# Antibody variants against CutA

The target is the divalent-cation tolerance protein CutA: MSYLVIFITVANKAEARKIARSLVAKRLVACVNIVPNIESIFTWKGKLEDSKEVLLIAKTKAMLFLEVEKEVKRLHSYECPEIIAFEIAKGNKDYLRWVERTTS

The starting antibody Fv, with heavy (H:) and light (L:) chains each numbered sequentially: VH: QVQLVQSGAEVKKPGASVKVSCKASGYTNIRGPMHWVRQAPGQGLEWMGRIYLIFGSTKYAPRLQDRVTMTRDTSTSTVYMELSSLRSEDTAVYYCARPDDGPFAYWGQGTTVTVSS VL: DVVMTQSPLSLPVTLGQPASISCKSSQSLLELDIPHDLNWFQQRPGQSPRRLIYEASTRASGVPDRFSGSGSGTDFTLKISRVEAEDVGVYYCMQSKKLPYTFGQGTRLEIK

Folding the sequences together gives this model.
Amino acid sequence: MSYLVIFITVANKAEARKIARSLVAKRLVACVNIVPNIESIFTWKGKLEDSKEVLLIAKTKAMLFLEVEKEVKRLHSYECPEIIAFEIAKGNKDYLRWVERTTS
Amino acid sequence: QVQLVQSGAEVKKPGASVKVSCKASGYTNIRGPMHWVRQAPGQGLEWMGRIYLIFGSTKYAPRLQDRVTMTRDTSTSTVYMELSSLRSEDTAVYYCARPDDGPFAYWGQGTTVTVSS
Amino acid sequence: DVVMTQSPLSLPVTLGQPASISCKSSQSLLELDIPHDLNWFQQRPGQSPRRLIYEASTRASGVPDRFSGSGSGTDFTLKISRVEAEDVGVYYCMQSKKLPYTFGQGTRLEIK
């Protein structure tokens, strides 16, 4: 059984809460941490741009990634939202069992 | 402070086209959309469509999709709305609007387009 | 398309008295654990619309606390607890759950 941490960047806290609550209510993820007030720095047309955003950190089973991506895209205000995943190489076994039992 | 500044009033004949611009300034998230809303004299508000700056992705109201085109110039943070085959019922004030935590937090000053025969 | 229906369309009010505007959607805006995508705007004479309420009940920044929104499903209400002279204008509800976004017909609030 493989488990994922999924990073999702959203425009604001209201959108973050909406997406997080939907993912948990539908049992697509076990938990979402909402990290407010992140600063996103990137290059656009040769200039540095700076945006205030919110980061979601979700934990779920690897098999649910596509369903998570679909639900995030449905609710997300961005044209191309950041939705990236990392495999959990090691974790507290009791926590990971809870992740499995809490998700579809 | 976010500010949306639109191009000036236009007078057009039926069958012509009009292109209205909206330039965003101040601190704004360039990944979000710009919407267009119009209001005929003495009438309510009608959503026309929206466009994103980065990739230019668009969605239009079905009633208008055959006649409306939205474009952007990323170098000037400006979006454009073009309405073709103008009719007298297209006489309206045209607004651009952008979200923050919810939709349409910021509105342009409006652009009056008059279509007269 | 989701049709938004406001009532009344004309609302004369005495200064200092409460006012209430109804907005009904042709389709439910309810989605469990998601705030309703129902918004209220005020348009004073000669001005651009101004957002008052979003997510059915969240007051926008800078909006006086005499304005409040409520409702769920298909039925929504905007209330002004004590109408002031500056409240004259047209009030619109708008759903932002499904494209195309759609507005109610507007309610003209006047001081009688």

All structures and outcomes here are computed by a structural model, so they are plausible predictions that no measurement has checked.

## CDR-H2 and CDR-L1

Round 1. What does H:F55M do to the starting design?

Prediction: It scores about level with the start, which remains the running best. H:Phe55 rests against target Glu79 and Cys80, and its backbone hydrogen-bonds to that glutamate. Methionine gives up only the cysteine contact, suggesting that an aromatic ring is dispensable here.

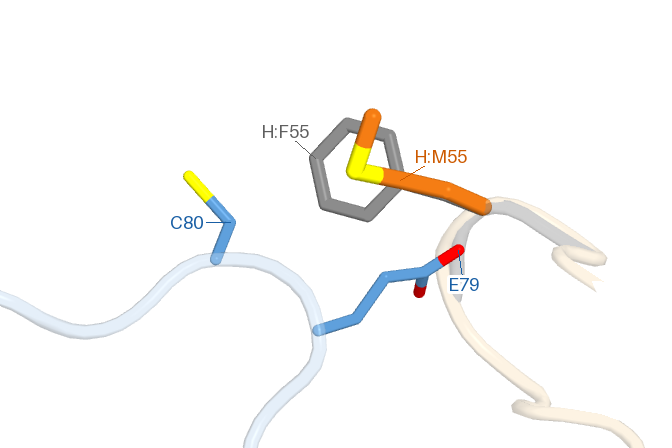
H:F55M beside target Glu79 and Cys80, with the old side chain gray, the new one orange and target residues blue. In every panel, a dashed line is a polar contact in that particular model; the discussion ignores those that don't recur across predictions.

Round 2. How does L:E31Y fare?

Prediction: The variant scores below the running best. L:Glu31 forms salt bridges with target Lys26 and Arg74, although it also lies near the like-charged target Glu71. Tyrosine cannot form these bridges, which may explain the drop, but the model gives no reliable placement for it.

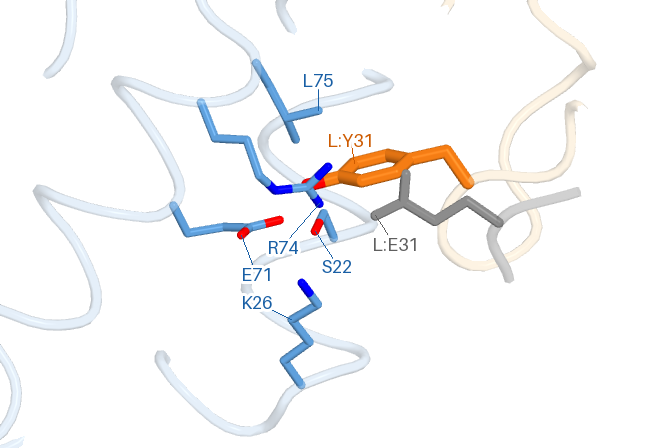
L:E31Y laid onto the earlier design's pose, near target Lys26, Glu71 and Arg74.

Round 3. What happens when H:I54F, H:F55Y and L:E31W are combined?

Prediction: Together they score below the running best. H:Ile54 originally lies against target Trp44, H:Phe55 against target Glu79 and Cys80, and L:Glu31 beside positive charges. Every replacement is a larger aromatic residue, so crowding or lost charge could be responsible. The variant's pose is too uncertain to tell.

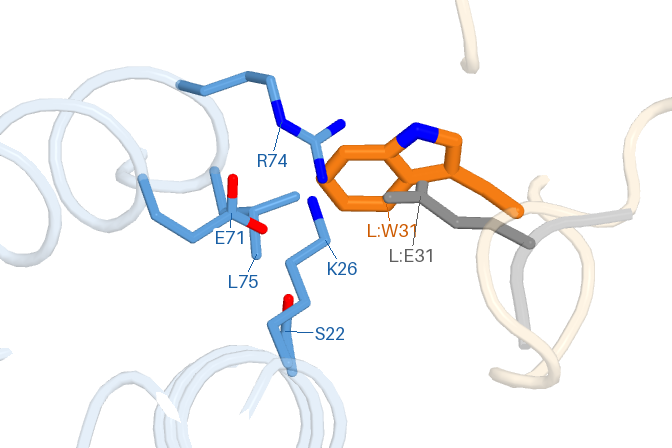
L:E31W superimposed on the earlier pose, with target Lys26, Glu71 and Arg74.

Round 4. What about H:I54W, H:D101H and L:E31Y?

Prediction: This set also scores below the start, which stays in place. It enlarges the side chain facing target Trp44, replaces the CDR-H3 aspartate touching target Asn12, and again removes the light-chain glutamate. The new contacts cannot be read with confidence. L:E31Y is unfavorable alone, so the result says little about the heavy-chain edits.

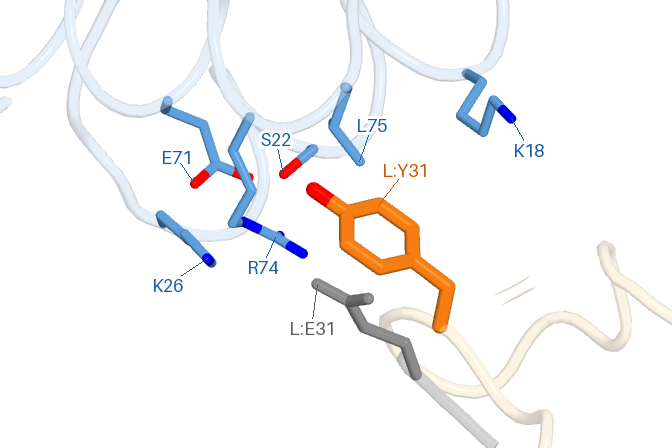
L:E31Y overlaid on the earlier pose, among target Lys18, Lys26, Glu71 and Arg74.

## The target surface from Asn12 to Ala25

Round 5. What is the effect of L:D33A?

Prediction: It scores above the start and becomes the running best. L:Asp33 forms a salt bridge with target Arg21 and touches target Ala25. Alanine loses these contacts but keeps the backbone hydrogen bond to the arginine and now nestles against it. Nearby, L:Leu32 picks up target Ala25, while L:Ile34 leaves target Leu75.

A salt bridge does not always repay the cost of stripping water from its charges. A small nonpolar group may simply fit this helix better.

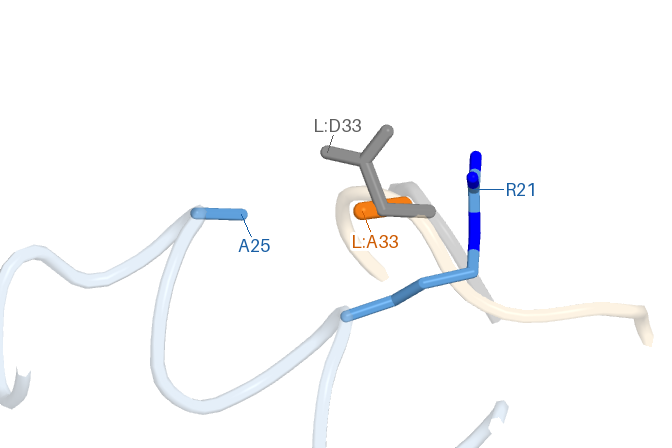
L:D33A next to target Arg21 and Ala25.

Round 6. With L:Ala33 in place, how does H:D101E compare?

Prediction: Glutamate scores above the running best and is carried forward. Both acids contact target Asn12 and Ala14, but H:Glu101 adds a hydrogen bond to the backbone of target Lys13. Meanwhile, H:Asp100 loses its backbone hydrogen bond to target Asn12. The extra methylene plausibly lets the carboxylate reach the start of the helix, where exposed backbone NH groups welcome negative charge.

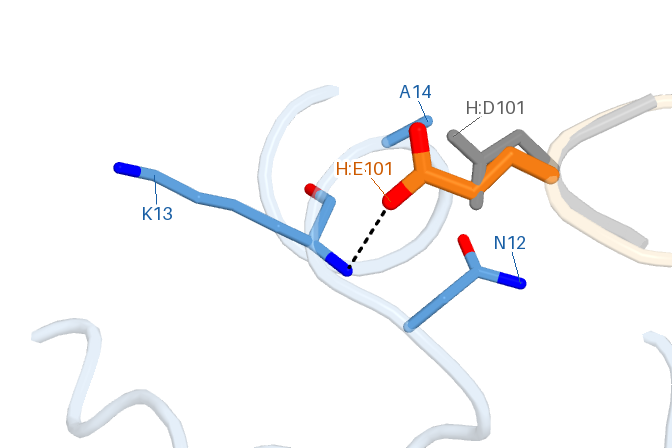
H:D101E with target Asn12, Lys13 and Ala14.

Round 7. What follows from H:R31K, H:E101S and L:E31D together?

Prediction: The combination scores below the running best. In CDR-H1, H:Lys31 preserves arginine's packing against target Phe42 and Tyr78 and its salt bridge to target Glu53. L:Asp31 likewise keeps the bridge to target Arg74. H:Ser101, however, only grazes target Asn12 and Ala14 and loses the hydrogen bond to target Lys13. That is the most visible loss, though no edit's share is isolated.

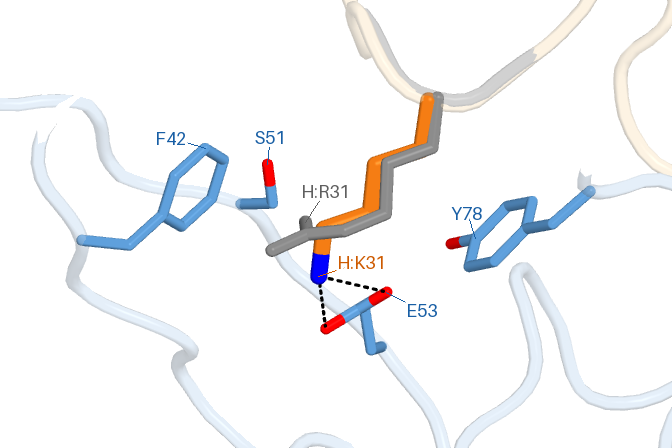
H:R31K among target Phe42, Glu53 and Tyr78.

## Heavy-chain loops around target Tyr78 and Glu79

Round 8. Where does H:S57Y rank?

Prediction: Tyrosine scores below the running best, so serine stays. Either residue touches target Glu79 and hydrogen-bonds to it through the binder's backbone. The variant even adds bonds to that residue from the backbones of H:Arg31, H:Ile54 and H:Gly56. These contacts do not explain the drop.

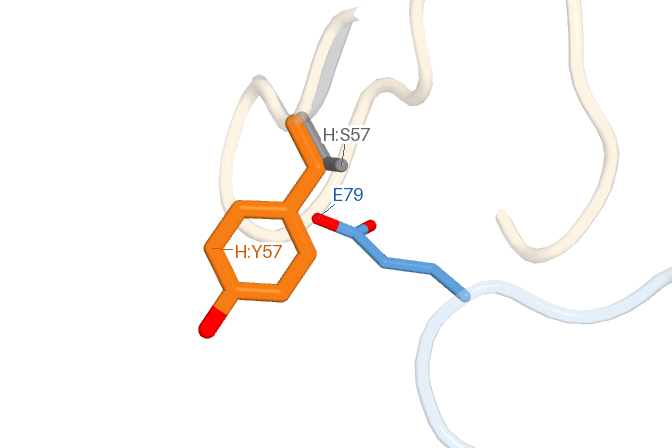
H:S57Y beside target Glu79.

Round 9. Does H:F55L make a difference?

Prediction: It scores on a par with the running best and is not adopted. Like methionine, leucine retains the packing and backbone hydrogen bond with target Glu79 while letting go of target Cys80. The cysteine contact again appears to matter little.

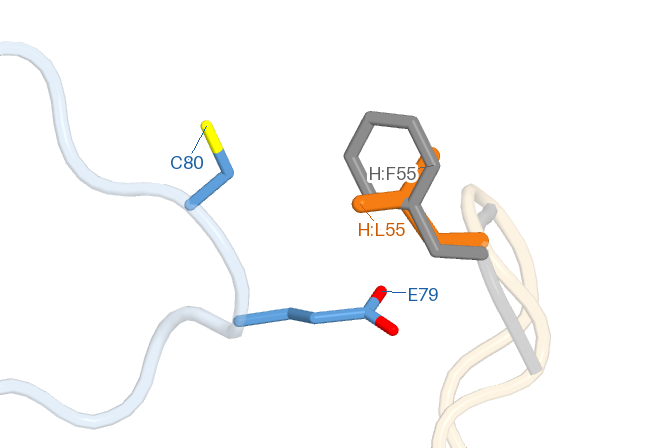
H:F55L near target Glu79 and Cys80.

Round 10. How does the design respond to H:G56D?

Prediction: It scores far below the running best. H:Gly56 only brushes target Glu79, and aspartate finds no lasting contact, but the neighbors H:Phe55 and H:Ser57 both lose their backbone hydrogen bonds to that glutamate. The new acid may repel it, or the loop may need a backbone shape that glycine adopts more easily. A residue can matter while making almost no contact itself.

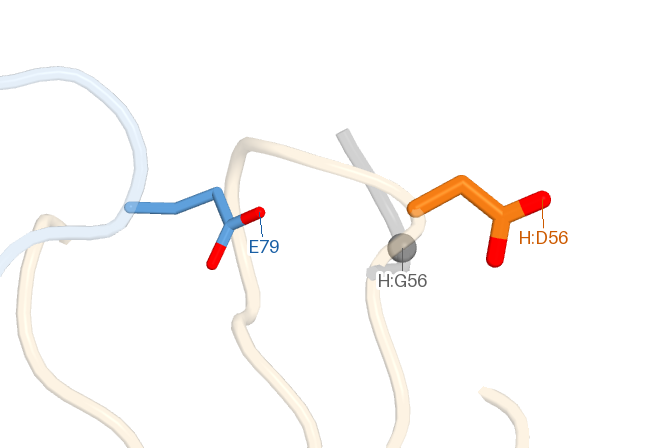
H:G56D shown with target Glu79.

Round 11. What comes of H:R31H?

Prediction: Histidine scores about even with the running best, and arginine stays. The edit keeps the contact with target Tyr78 but gives up target Phe42 and the salt bridge to target Glu53. In exchange, the backbones of H:His31, H:Ile54 and H:Gly56 gain hydrogen bonds to target Glu79. These may offset the losses, although similar bonds accompany a drop in round 8.

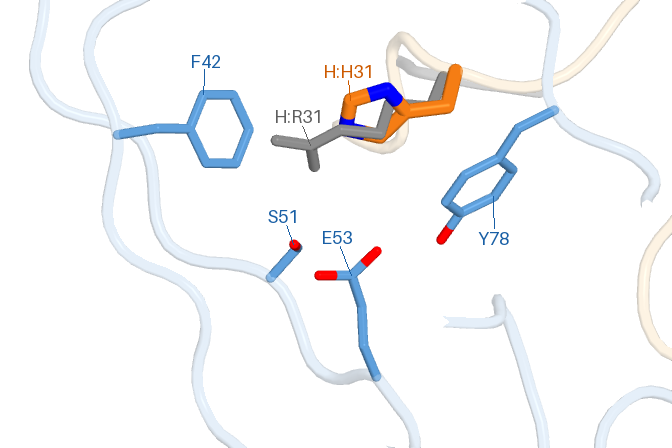
H:R31H with target Phe42, Glu53 and Tyr78.

Round 12. How do H:R31K, H:Y52D and H:F55L perform as a set?

Prediction: They score below the running best. H:Tyr52 lies along target Ser77, Tyr78 and Glu79 and hydrogen-bonds to the serine's backbone, whereas aspartate reaches only the glutamate. H:Leu55 and H:Ser57 lack the earlier backbone bonds to target Glu79, and H:Asn29 no longer packs against target Tyr78.

H:Lys31 keeps the bridge to target Glu53, H:Arg50 gains one to target Glu79, and H:Ile30 reaches target Glu49, evidently without compensating. Trading a broad ring for an acid beside an acidic loop is a likely cause, but it is not tested alone.

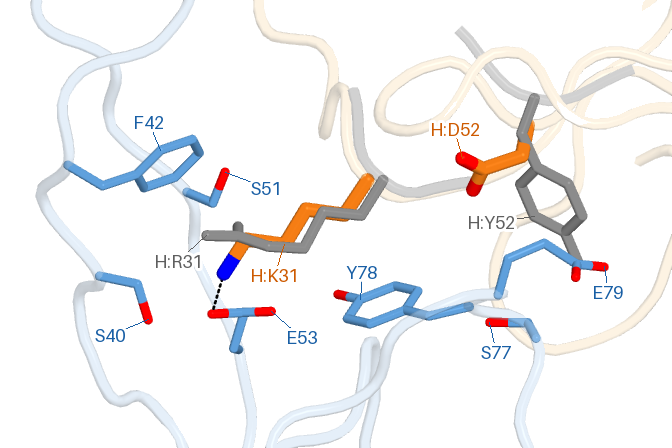
H:R31K and H:Y52D near target Phe42, Glu53, Ser77, Tyr78 and Glu79.

Round 13. What if H:R31K and H:F55L come with H:G32L instead?

Prediction: This variant scores above the running best, and all three edits are carried forward. Where H:Gly32 hardly reaches target Tyr78, leucine sits against both that ring and target Ala11. H:Lys31 keeps arginine's contacts, and H:Leu55 holds target Glu79 but releases target Cys80. H:Ile30 gains target Glu49, and H:Asp100 recovers its backbone bond to target Asn12.

Filling space with a nonpolar side chain is a reasonable explanation. H:F55L alone is neutral, but nothing separates H:G32L from H:R31K or from a joint effect.

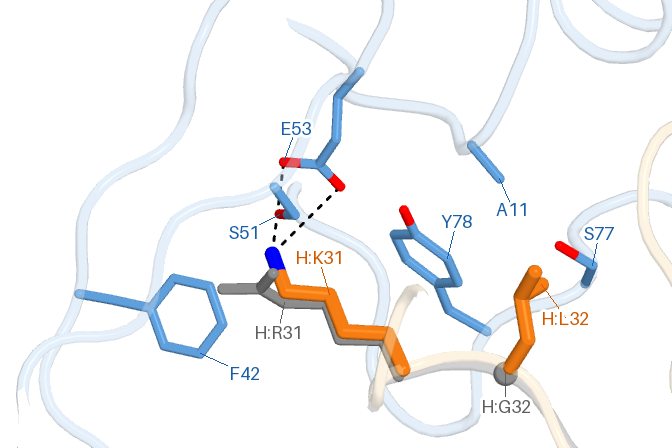
H:R31K and H:G32L beside target Ala11, Phe42, Glu53 and Tyr78.

## Across the light and heavy contact patches

Round 14. What does L:I34P do to the updated design?

Prediction: Proline scores far below the running best. L:Ile34 leans on Lys18 and Ser22 of the target helix, while proline merely skims target Arg21. L:Ala33 also loses its packing and backbone bond to that arginine, although L:Leu32 gains target Lys26. Proline restricts the backbone and has no amide hydrogen, so it probably reshapes the loop as well as removing a useful side chain.

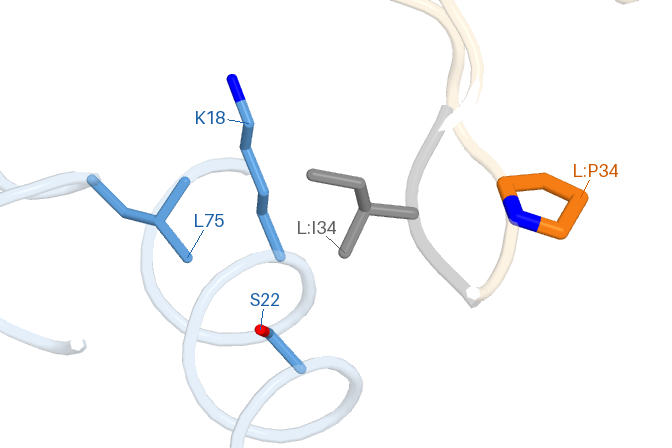
L:I34P with target Lys18, Ser22 and Leu75.

Round 15. How do H:Y52D, H:L55K and L:L30D fare together?

Prediction: The trio scores below the running best. H:Asp52 again loses target Ser77 and Tyr78. H:Lys55 makes only glancing contact with target Glu79 and Cys80, without leucine's backbone bond, and H:Ser57 also lets go of the glutamate. Neither L:Leu30 nor L:Asp30 has a stable target contact. The visible losses cluster in CDR-H2, where the added positive charge yields no salt bridge, but no single edit can be blamed.

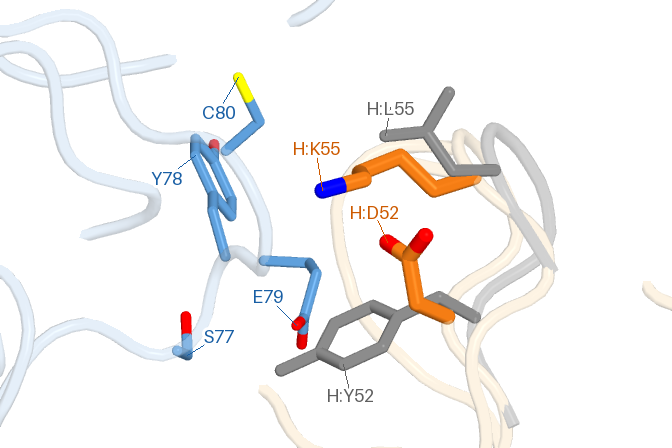
H:Y52D and H:L55K alongside target Ser77, Tyr78, Glu79 and Cys80.

Round 16. What is the result of H:K31Y?

Prediction: It scores below the running best, so lysine is retained. Tyrosine still meets target Phe42 and Tyr78 but cannot form the salt bridge to target Glu53, and H:Ile30 loses target Glu49. Lost charge is unlikely to be the whole explanation, since histidine drops the same bridge without penalty in round 11. Tyrosine is bulkier and gains none of that variant's backbone bonds, which may account for the difference.

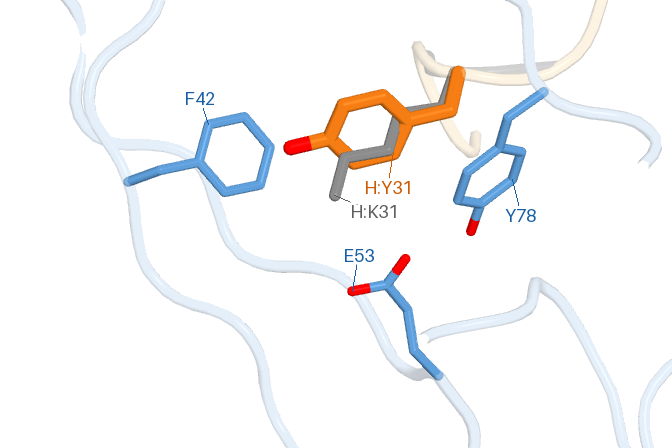
H:K31Y among target Phe42, Glu53 and Tyr78.

## The whole interface

The overall best is the round 13 design, which carries L:D33A, H:D101E, H:R31K, H:G32L and H:F55L. It scores far above the start, and its interface is modelled with confidence.

Its sequence is: VH: QVQLVQSGAEVKKPGASVKVSCKASGYTNIKLPMHWVRQAPGQGLEWMGRIYLILGSTKYAPRLQDRVTMTRDTSTSTVYMELSSLRSEDTAVYYCARPDEGPFAYWGQGTTVTVSS VL: DVVMTQSPLSLPVTLGQPASISCKSSQSLLELAIPHDLNWFQQRPGQSPRRLIYEASTRASGVPDRFSGSGSGTDFTLKISRVEAEDVGVYYCMQSKKLPYTFGQGTRLEIK

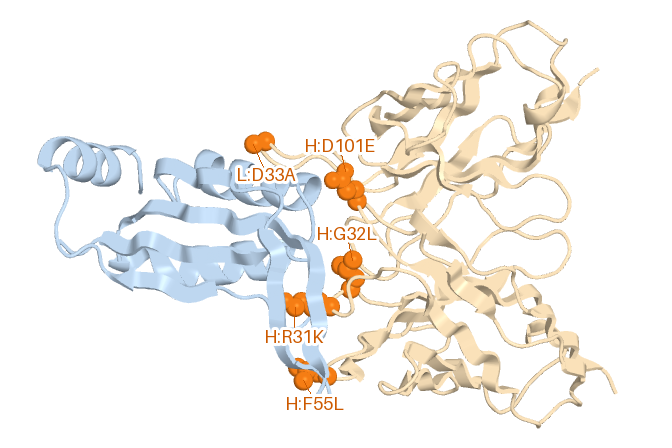
The final complex, with CutA pale blue, the binder pale orange and side chains that differ from the start as orange spheres.

Against target Phe42, Trp44 and Tyr78, the predictions favor a design with nonpolar packing from H:Ile30, H:Leu32 and H:Ile54, plus a long, positive side chain such as H:Lys31 reaching target Glu53, though histidine is tolerated. Around target Glu79, they favor aromatic H:Tyr52, flexible H:Gly56 and small H:Ser57, with leucine, methionine or phenylalanine at H:55.

Along the target helix, they favor glutamate at H:101, which in the final model hydrogen-bonds to the backbone of target Ala14. They also favor small L:Ala33 against target Arg21, aliphatic L:Ile34 against target Lys18 and Ser22, and an acid at L:31 facing the neighboring target Arg74.

The predictions weigh most heavily against aspartate at H:56 and proline at L:34, both of which cost their neighbors backbone hydrogen bonds. They also disfavor tyrosine at L:31, H:31 or H:57, and the combinations that put aspartate at H:52.